# A nanobody against phosphoglycerate kinase

The binder, a 112-residue nanobody, covers a surface of phosphoglycerate kinase made of helices and neighbouring loops, where hydrophobic side chains lie among charged ones. Every structure here is predicted, and every verdict on binding is computed from those structures rather than measured.

Target sequence: MGLDMYAYRLKAAEGYSLPNTDVKFDLHEHDQFHYWRKHHDLHGWMRKVYECKGGTGPDFNCNSVRLEEEDLDALQVAILERQLPQTQGFFFGSNEPDDESDSDDLKFIQAARDAIREGYAVYYDSWW

Starting binder: EVQLVESGGGLVQAGGSLRLSCVASGIDLSSRVNAWYRQPPGNERDWVATIGKDIEIYADSVKGRFTVSRDNAKNTLYLQMNSLEPEDTATYYCWDLKANIWGQGTLVTVSS

Modelled complex:
């Protein structure tokens, strides 16, 4: 048991806009380009973005949120200024990132920026 | 005890190059996130460049001119600075994200 975390990229059909939160389609059918497990502080940061974009899922579980370049810029600052929120959940499991965790987050940010610049929408989703 | 010690600062003419070094002790830099910051005279500390495992990122003001690198065998972080401008004049600091430890700084002065 524990927190599984995913990033997906997809392109909207021409003439359609994609929602900011809680997409109604199955993100698992799209390109998963990043995965984390038990990165509780990142999950807490994602929850804040979800709520700021109007998300109302009470547990932030299986609740998707769209990330734009402005969000990725803010995440980079949060990592480099050591400002990710401390996030605890009884069912999340241990929160002890290894030495590569911060590098992995920076790689995600770069991959997500590249995807957005190529015309993809980027979504975060999680399951716990 | 964890320490970061910068060196390589000095006076250089505009258009010139300089390489800064940051030797670490008490931690192994491989796989960690390290950064260079700089503090221009009378100003706040600004982010310059960050290196992690298989990732390097740069502030827009230095992209294409500066290169961050790391020699894991020497446990040393480097900043290669090319095409230097007077606006690059600052005290340069290295930093380790996880330990939140800074070096003492090394002064770079770029003359016109």
């Amino acid at each position: 048991m524990g927190l599984d975390m995913y990033a997906y990229r997809l392109k909207a059909a021409e003439g359609y806009s994609l929602p900011n939160t809680d997409v109604k389609f199955d993100l698992h059918e799209h390109d998963q380009f990043h995965y984390w497990r038990k990165h509780h502080d990142l999950h807490g940061w994602m929850r804040k973005v979800y709520e700021c974009k109007g998300g109302t899922g009470p547990d932030f579980n299986c609740n998707s949120v769209r990330l734009e370049e402005e969000d990725l810029d803010a995440l980079q600052v949060a990592i480099l200024e050591r400002q990710l929120p401390q996030t605890q959940g009884f069912f999340f499991g241990s929160n002890e990132p290894d030495d590569e965790s911060d590098s992995d987050d920076l790689k995600f940010i770069q991959a997500a920026r590249d995807a957005i610049r190529e015309g993809y929408a980027v979504y975060y989703d999680s399951w716990w | 005890e964890v320490q970061l010690v910068e060196s390589g600062g000095g006076l250089v003419q505009a258009g010139g190059s300089l390489r800064l070094s940051c030797v670490a002790s008490g931690i192994d830099l491989s796989s960690r996130v390290n950064a260079w910051y700089r503090q221009p005279p009378g100003n706040e500390r600004d982010w310059v460049a960050t290196i992690g495992k298989d990732i390097e990122i740069y502030a827009d003001s230095v992209k294409g001119r500066f290169t961050v690198s790391r020699d894991n065998a020497k446990n040393t972080l480097y900043l290669q600075m090319n095409s230097l401008e007077p606006e690059d004049t600052a005290t340069y600091y290295c930093w380790d994200l996880k330990a939140n430890i800074w070096g003492q700084g090394t002064l770079v002065t770029v003359s016109s």

Numbering runs sequentially along each chain, not by an antibody scheme. Mutations are always made in the binder's running best, initially the starting design.

## Mutant 1

Q: Would Lys53 to Arg tighten or loosen the predicted grip?

A: Loosen it. In CDR2, Lys53 forms a salt bridge with target Glu100 and backbone hydrogen bonds with Ser103 and Lys107. Arginine keeps the charge, yet yields no reliable model of the complex; its broader tip may fit poorly.

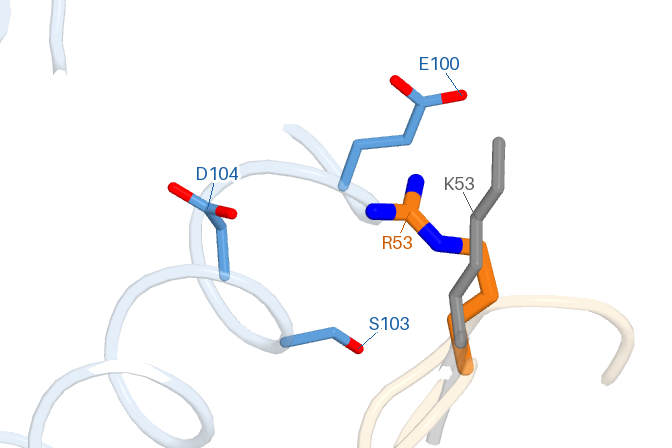
Lys53 to Arg near target Glu100 and Ser103, with the old side chain gray, the new one orange and target residues blue. In every panel, a dashed line is a polar contact in that particular model; only those that persist from model to model count as bonds in the text.

## Mutant 2

Q: True or false: Gly52 to Asp with Leu97 to Arg would cost binding.

A: True; the predicted loss is large, and placement becomes uncertain. Gly52 grazes target Ser103, while CDR3's Leu97 rests against Arg82 and Asp102. Crowding at 52 or repulsion from Arg82 could be responsible.

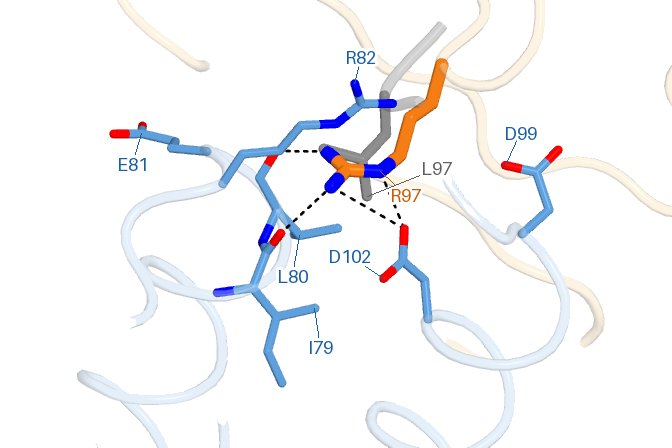
Leu97 to Arg near target Leu80, Arg82 and Asp102.

## Mutant 3

Q: Is predicted binding preserved, improved or reduced following Gly52 to Pro?

A: Greatly reduced, with no dependable docking. Glycine makes little contact, so its value probably lies in its small size or backbone freedom, both of which proline removes.

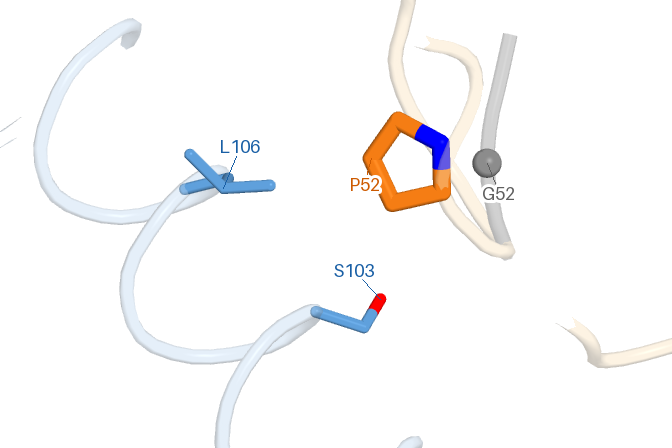
Gly52 to Pro near target Ser103 and Leu106.

## Mutant 4

Q: Sorry to bother you, but is combining Ser31 to Gly, Arg32 to Lys and Leu97 to Glu favourable?

A: No, it is predicted to be very unfavourable, leaving the binding mode unresolved. CDR1 residues 31 and 32 only skim target Asp99 and Ser103. Putting glutamate beside target Asp102 is a plausible, though unisolated, cause.

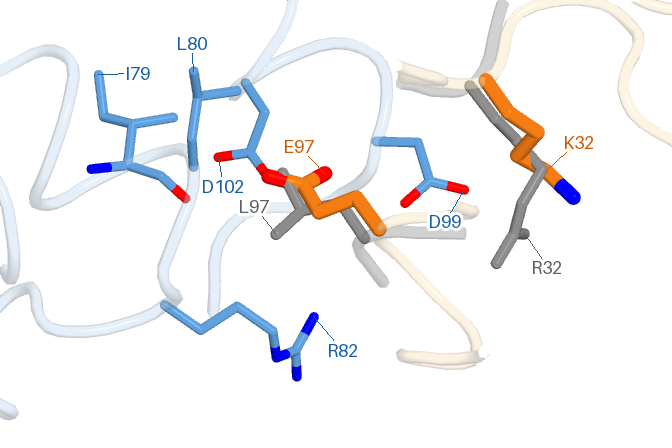
Leu97 to Glu and Arg32 to Lys near target Arg82, Asp99 and Asp102.

## Mutant 5

Q: What does Ile57 to Met do to the modelled strength of the complex?

A: Nothing notable. Methionine keeps this CDR2 position's contact with target Gln76 and also reaches Leu106 and Ile109, without evident benefit. The starting design remains the running best.

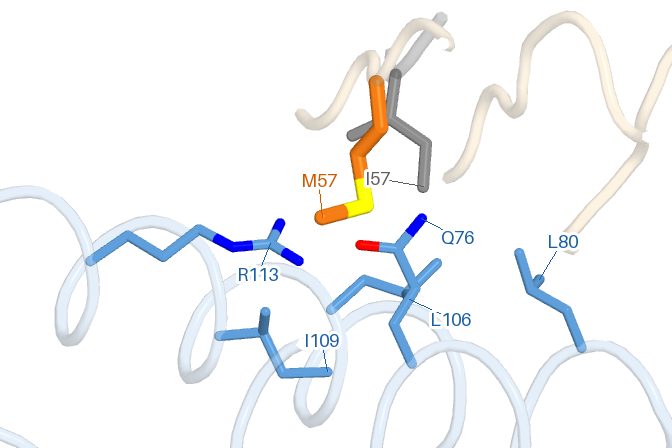
Ile57 to Met near target Gln76, Leu106 and Ile109.

## Mutant 6

Q: Would Asp54 to Gln tighten or loosen the predicted grip?

A: Loosen it sharply. Asp54 in CDR2 makes a salt bridge with target Lys107, which neutral glutamine cannot, and no trustworthy complex emerges. The charge, the short side chain or both may matter.

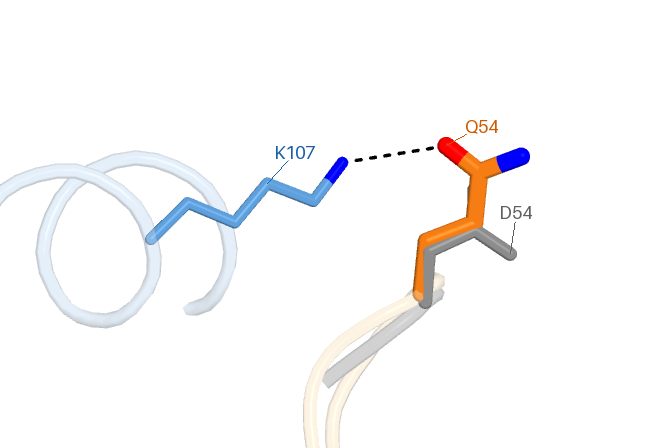
Asp54 to Gln near target Lys107.

## Mutant 7

Q: True or false: Ile55 to Ser, Leu97 to Ile and Asn100 to His would together cost binding.

A: True; much predicted binding is lost, along with any settled orientation. Ile55 lies against target Ser103, Leu106, Lys107 and Gln110, while Leu97 and Asn100 meet Arg82. Serine plausibly gives up hydrophobic cover, but the three effects are inseparable.

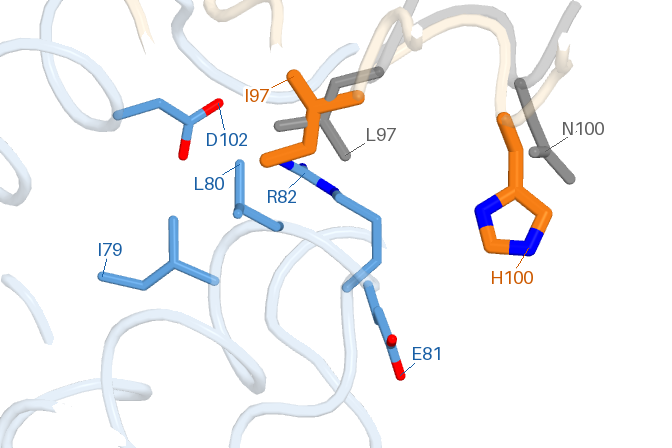
Leu97 to Ile and Asn100 to His near target Leu80, Arg82 and Asp102.

## Mutant 8

Q: Is predicted binding preserved, improved or reduced following Ile55 to Val, Ile57 to Leu and Leu97 to Tyr?

A: Greatly improved; this becomes the running best. Val55 keeps target Leu106, Lys107 and Gln110, while Leu57 shifts from Gln76 to Leu106 and Gln110. Tyr97 retains Asp102 and the backbone hydrogen bond with Arg82, and adds Leu80.

Binder Trp47 and Thr50 lose their close contact with Leu80, Trp47 moving to Gln76, and binder Glu56 gains a backbone hydrogen bond with Gln110. Better coverage of the target's leucines may explain the gain, though no single mutation can claim it.

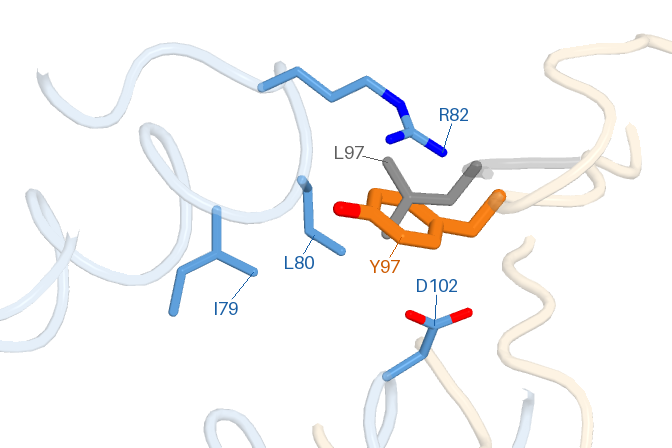
Leu97 to Tyr near target Ile79, Leu80, Arg82 and Asp102.

## Mutant 9

Q: May I ask whether Ser31 to Arg, Val55 to Asp and Lys98 to His are favourable together?

A: No, the prediction is much worse, with no credible bound arrangement. Aspartate would put charge against target Leu106, and histidine would probably forfeit Lys98's salt bridge with target Asp99. Bulk at 31 might also contribute.

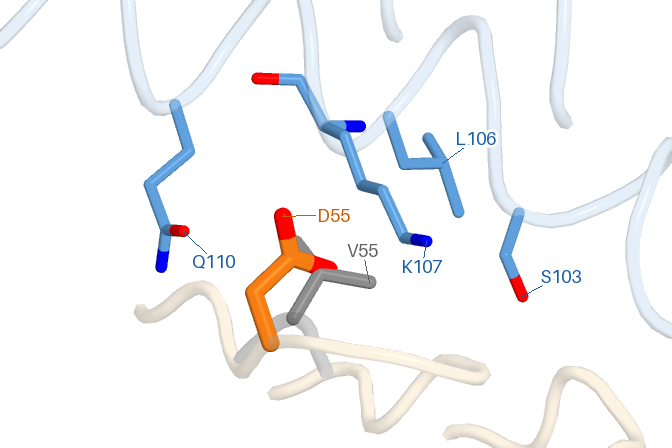
Val55 to Asp, laid onto the earlier design's pose, near target Leu106, Lys107 and Gln110.

## Mutant 10

Q: What does Lys53 to Asp do to the modelled strength of the complex?

A: Weakens it. The backbone hydrogen bond with target Ser103 survives, but the Glu100 salt bridge goes, as does binder Lys98's with Asp99. New hydrogen bonds from CDR3 do not compensate. An acid seems ill suited to this acidic stretch.

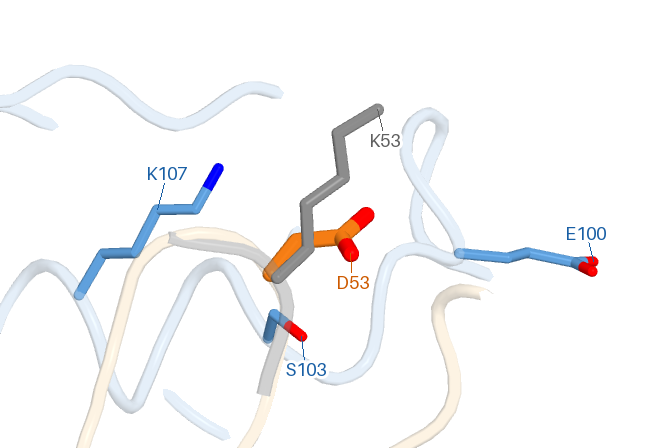
Lys53 to Asp near target Glu100, Ser103 and Lys107.

## Mutant 11

Q: Would Val33 to Arg tighten or loosen the predicted grip?

A: Loosen it severely, leaving the complex ill defined. CDR1's Val33 nestles against target Asp102, Ser103 and Leu106. Despite the nearby acid, there is probably no room for arginine.

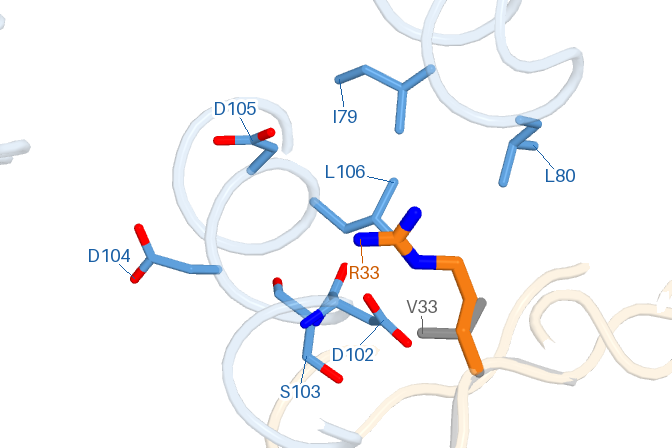
Val33 to Arg, laid onto the earlier design's pose, near target Asp102, Ser103 and Leu106.

## Mutant 12

Q: True or false: Ser31 to Ala, Val55 to Leu and Leu57 to Ile would together cost binding.

A: True; predicted binding falls steeply, and no convincing fit is found. Val55 and Leu57 share target Leu106 and Gln110. Their replacements are still hydrophobic, suggesting that shape matters, although Ala31 cannot be excluded.

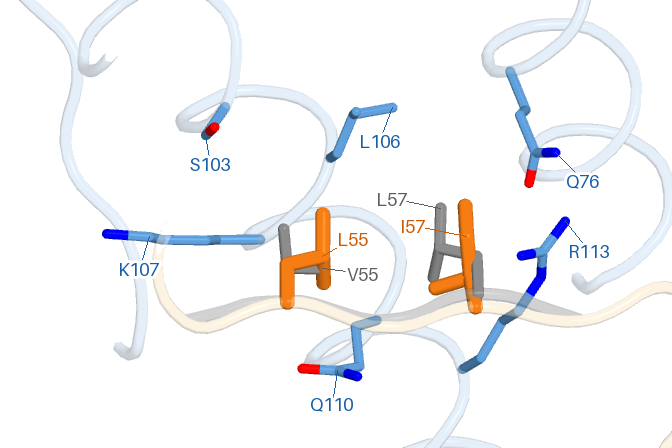
Val55 to Leu and Leu57 to Ile, laid onto the earlier design's pose, near target Leu106 and Gln110.

## Mutant 13

Q: Is predicted binding preserved, improved or reduced following Ser31 to Gly and Lys98 to Arg?

A: Improved, and both mutations join the running best. Lys98 pairs with target Asp99; Arg98 instead pairs with Asp102 and leans on Pro97, despite Arg82's like charge nearby. Gly31 remains peripheral. Binder Tyr97 gains a hydrogen bond to target Ile79's backbone, while binder Lys53 loses Glu100. Arginine's reach may help, but it is not tested alone.

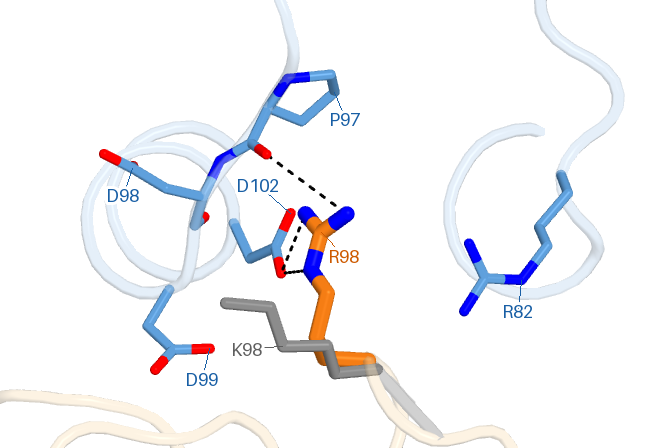
Lys98 to Arg near target Arg82, Pro97, Asp99 and Asp102.

## Mutant 14

Q: Sorry to trouble you, but is Ala99 to Arg favourable?

A: It is predicted to be neutral and is not kept. Alanine makes no lasting contact, and arginine only brushes target Arg82, so this CDR3 position seems peripheral. Binder Lys53 regains its Glu100 salt bridge, to no clear advantage.

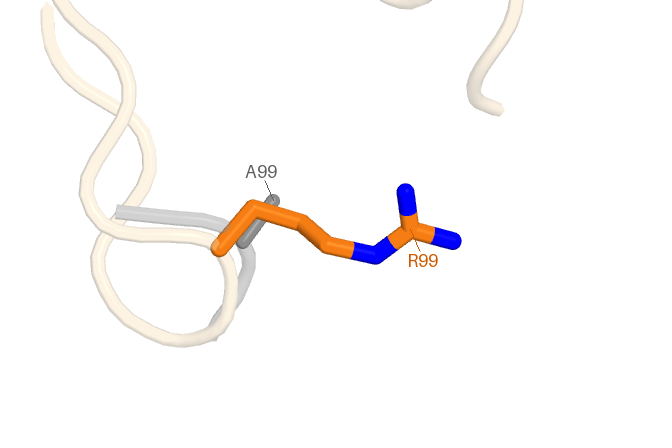
Ala99 to Arg, with no target residue close enough to draw.

## Mutant 15

Q: What does Thr50 to Val do to the modelled strength of the complex?

A: Strengthens it, giving a new running best. In CDR2, threonine lightly touches target Leu80 and Leu106; valine does likewise and also grazes Gln76. Swapping a hydroxyl for a methyl probably suits these leucines. Framework Asp60 also gains a salt bridge with target Arg117.

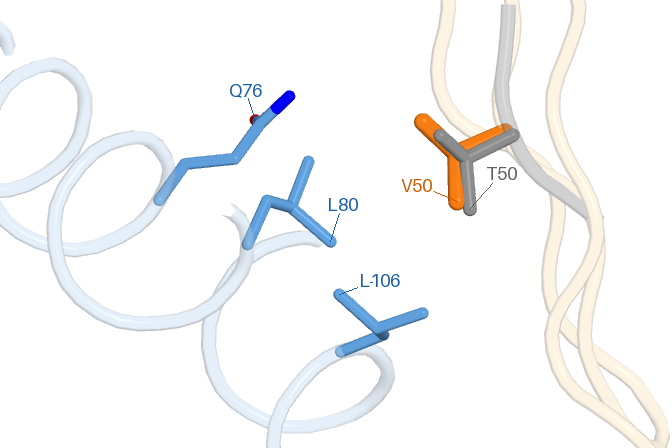
Thr50 to Val near target Gln76, Leu80 and Leu106.

## Mutant 16

Q: Would Asp54 to Glu with Trp95 to Ile tighten or loosen the predicted grip?

A: Loosen it markedly. Glu54 makes a salt bridge with target Lys107, which Asp54 now only grazes, but Ile95 loses tryptophan's contact with Leu80. Binder Arg32's salt bridge with Asp99 and Tyr97's hydrogen bond to Ile79 also vanish. Losing the large CDR3 ring may be costly, though Glu54 could share the blame.

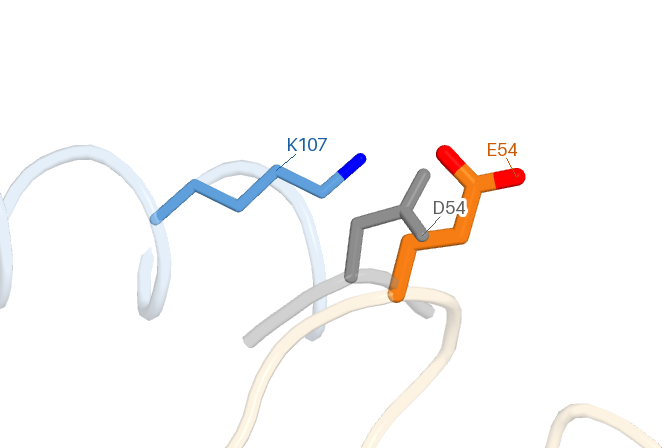
Asp54 to Glu near target Lys107.

## Mutant 17

Q: True or false: Asp54 to Glu, Tyr97 to Val and Arg98 to Lys would together cost binding.

A: True, predicted binding drops. Glu54 again pairs with target Lys107, but Val97 holds only Leu80, giving up Ile79, Arg82 and Asp102. Lys98 lacks arginine's salt bridges with Asp99 and Asp102 and its hydrogen bonds to the backbone of target Pro97 and Asp98. The diminished CDR3 contact is a likely cause.

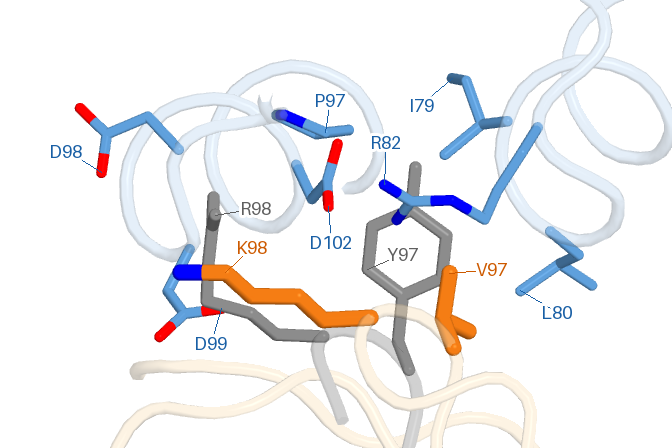
Tyr97 to Val and Arg98 to Lys near target Leu80, Arg82, Asp99 and Asp102.

## Mutant 18

Q: Is predicted binding preserved, improved or reduced following Val50 to Gln, Val55 to Ile and Leu57 to Phe?

A: Greatly reduced, with the nanobody's position in doubt. All three sites adjoin target Leu106 and all three grow, so crowding is plausible. Glutamine also brings polarity back to position 50.

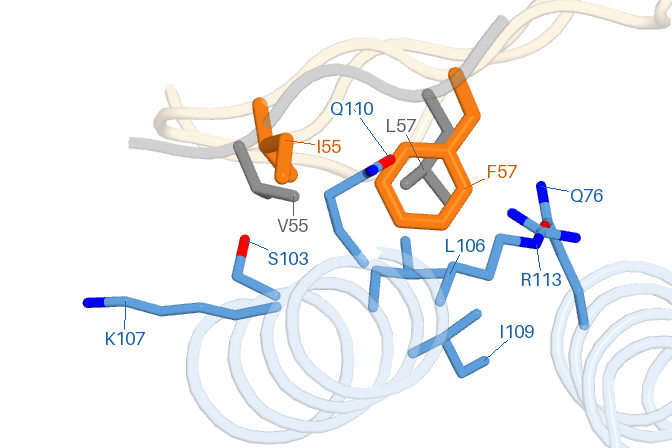
Leu57 to Phe and Val55 to Ile near target Leu106, Lys107 and Gln110.

## Mutant 19

Q: If you don't mind, is Arg32 to Lys favourable?

A: It is predicted neither to help nor to harm, so the running best stands. Both residues form a salt bridge with target Asp99, suggesting that either positive side chain serves. Binder Arg98 loses its hydrogen bond to target Pro97 without notable cost.

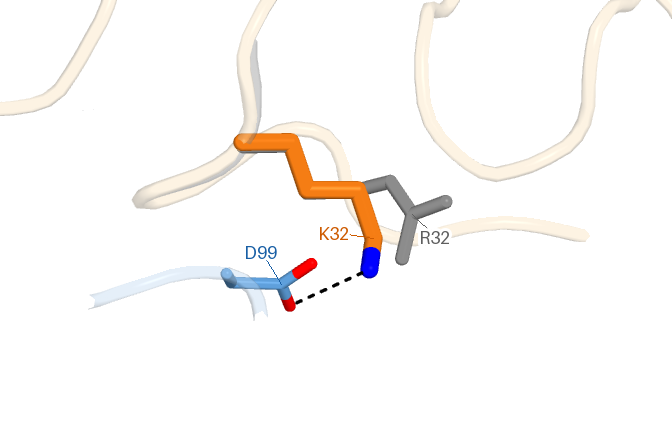
Arg32 to Lys near target Asp99.

## What this target wants

Mutant 15 is the overall best, with a confidently modelled interface and far better predicted binding than the start. It carries Gly31, Val50, Val55, Leu57, Tyr97 and Arg98.

Final binder: EVQLVESGGGLVQAGGSLRLSCVASGIDLSGRVNAWYRQPPGNERDWVAVIGKDVELYADSVKGRFTVSRDNAKNTLYLQMNSLEPEDTATYYCWDYRANIWGQGTLVTVSS

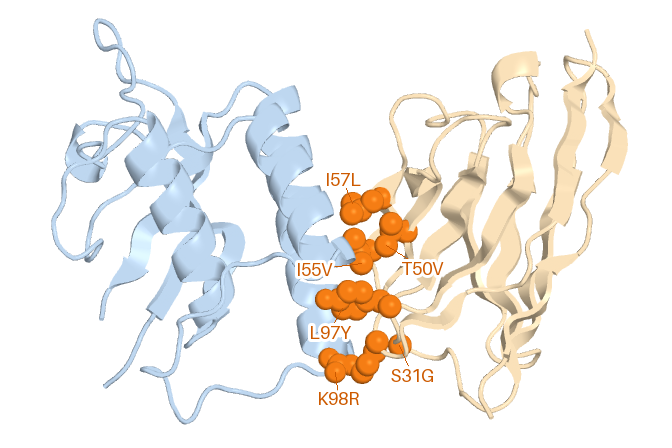
The final complex, with the target pale blue, the binder pale orange and side chains that differ from the start as orange spheres.

The predictions favour compact hydrophobic side chains around target Leu106: Val33, Val50, Val55 and Leu57. They favour aromatic Trp95 and Tyr97 over target Leu80, with the tyrosine also engaging Ile79 and Arg82. The target's Asp99 and Asp102 suit positive partners, namely Arg98 and either arginine or lysine at 32. Support for positions 55, 95, 97 and 98, and for leucine at 57, comes from combined mutations.

The models also favour keeping the binder's Gly52, Lys53 and Asp54. They argue against added bulk or charge around Leu106, charged residues at binder position 97, and smaller replacements for the CDR3 aromatics. An extra contact or salt bridge does not by itself ensure better predicted binding.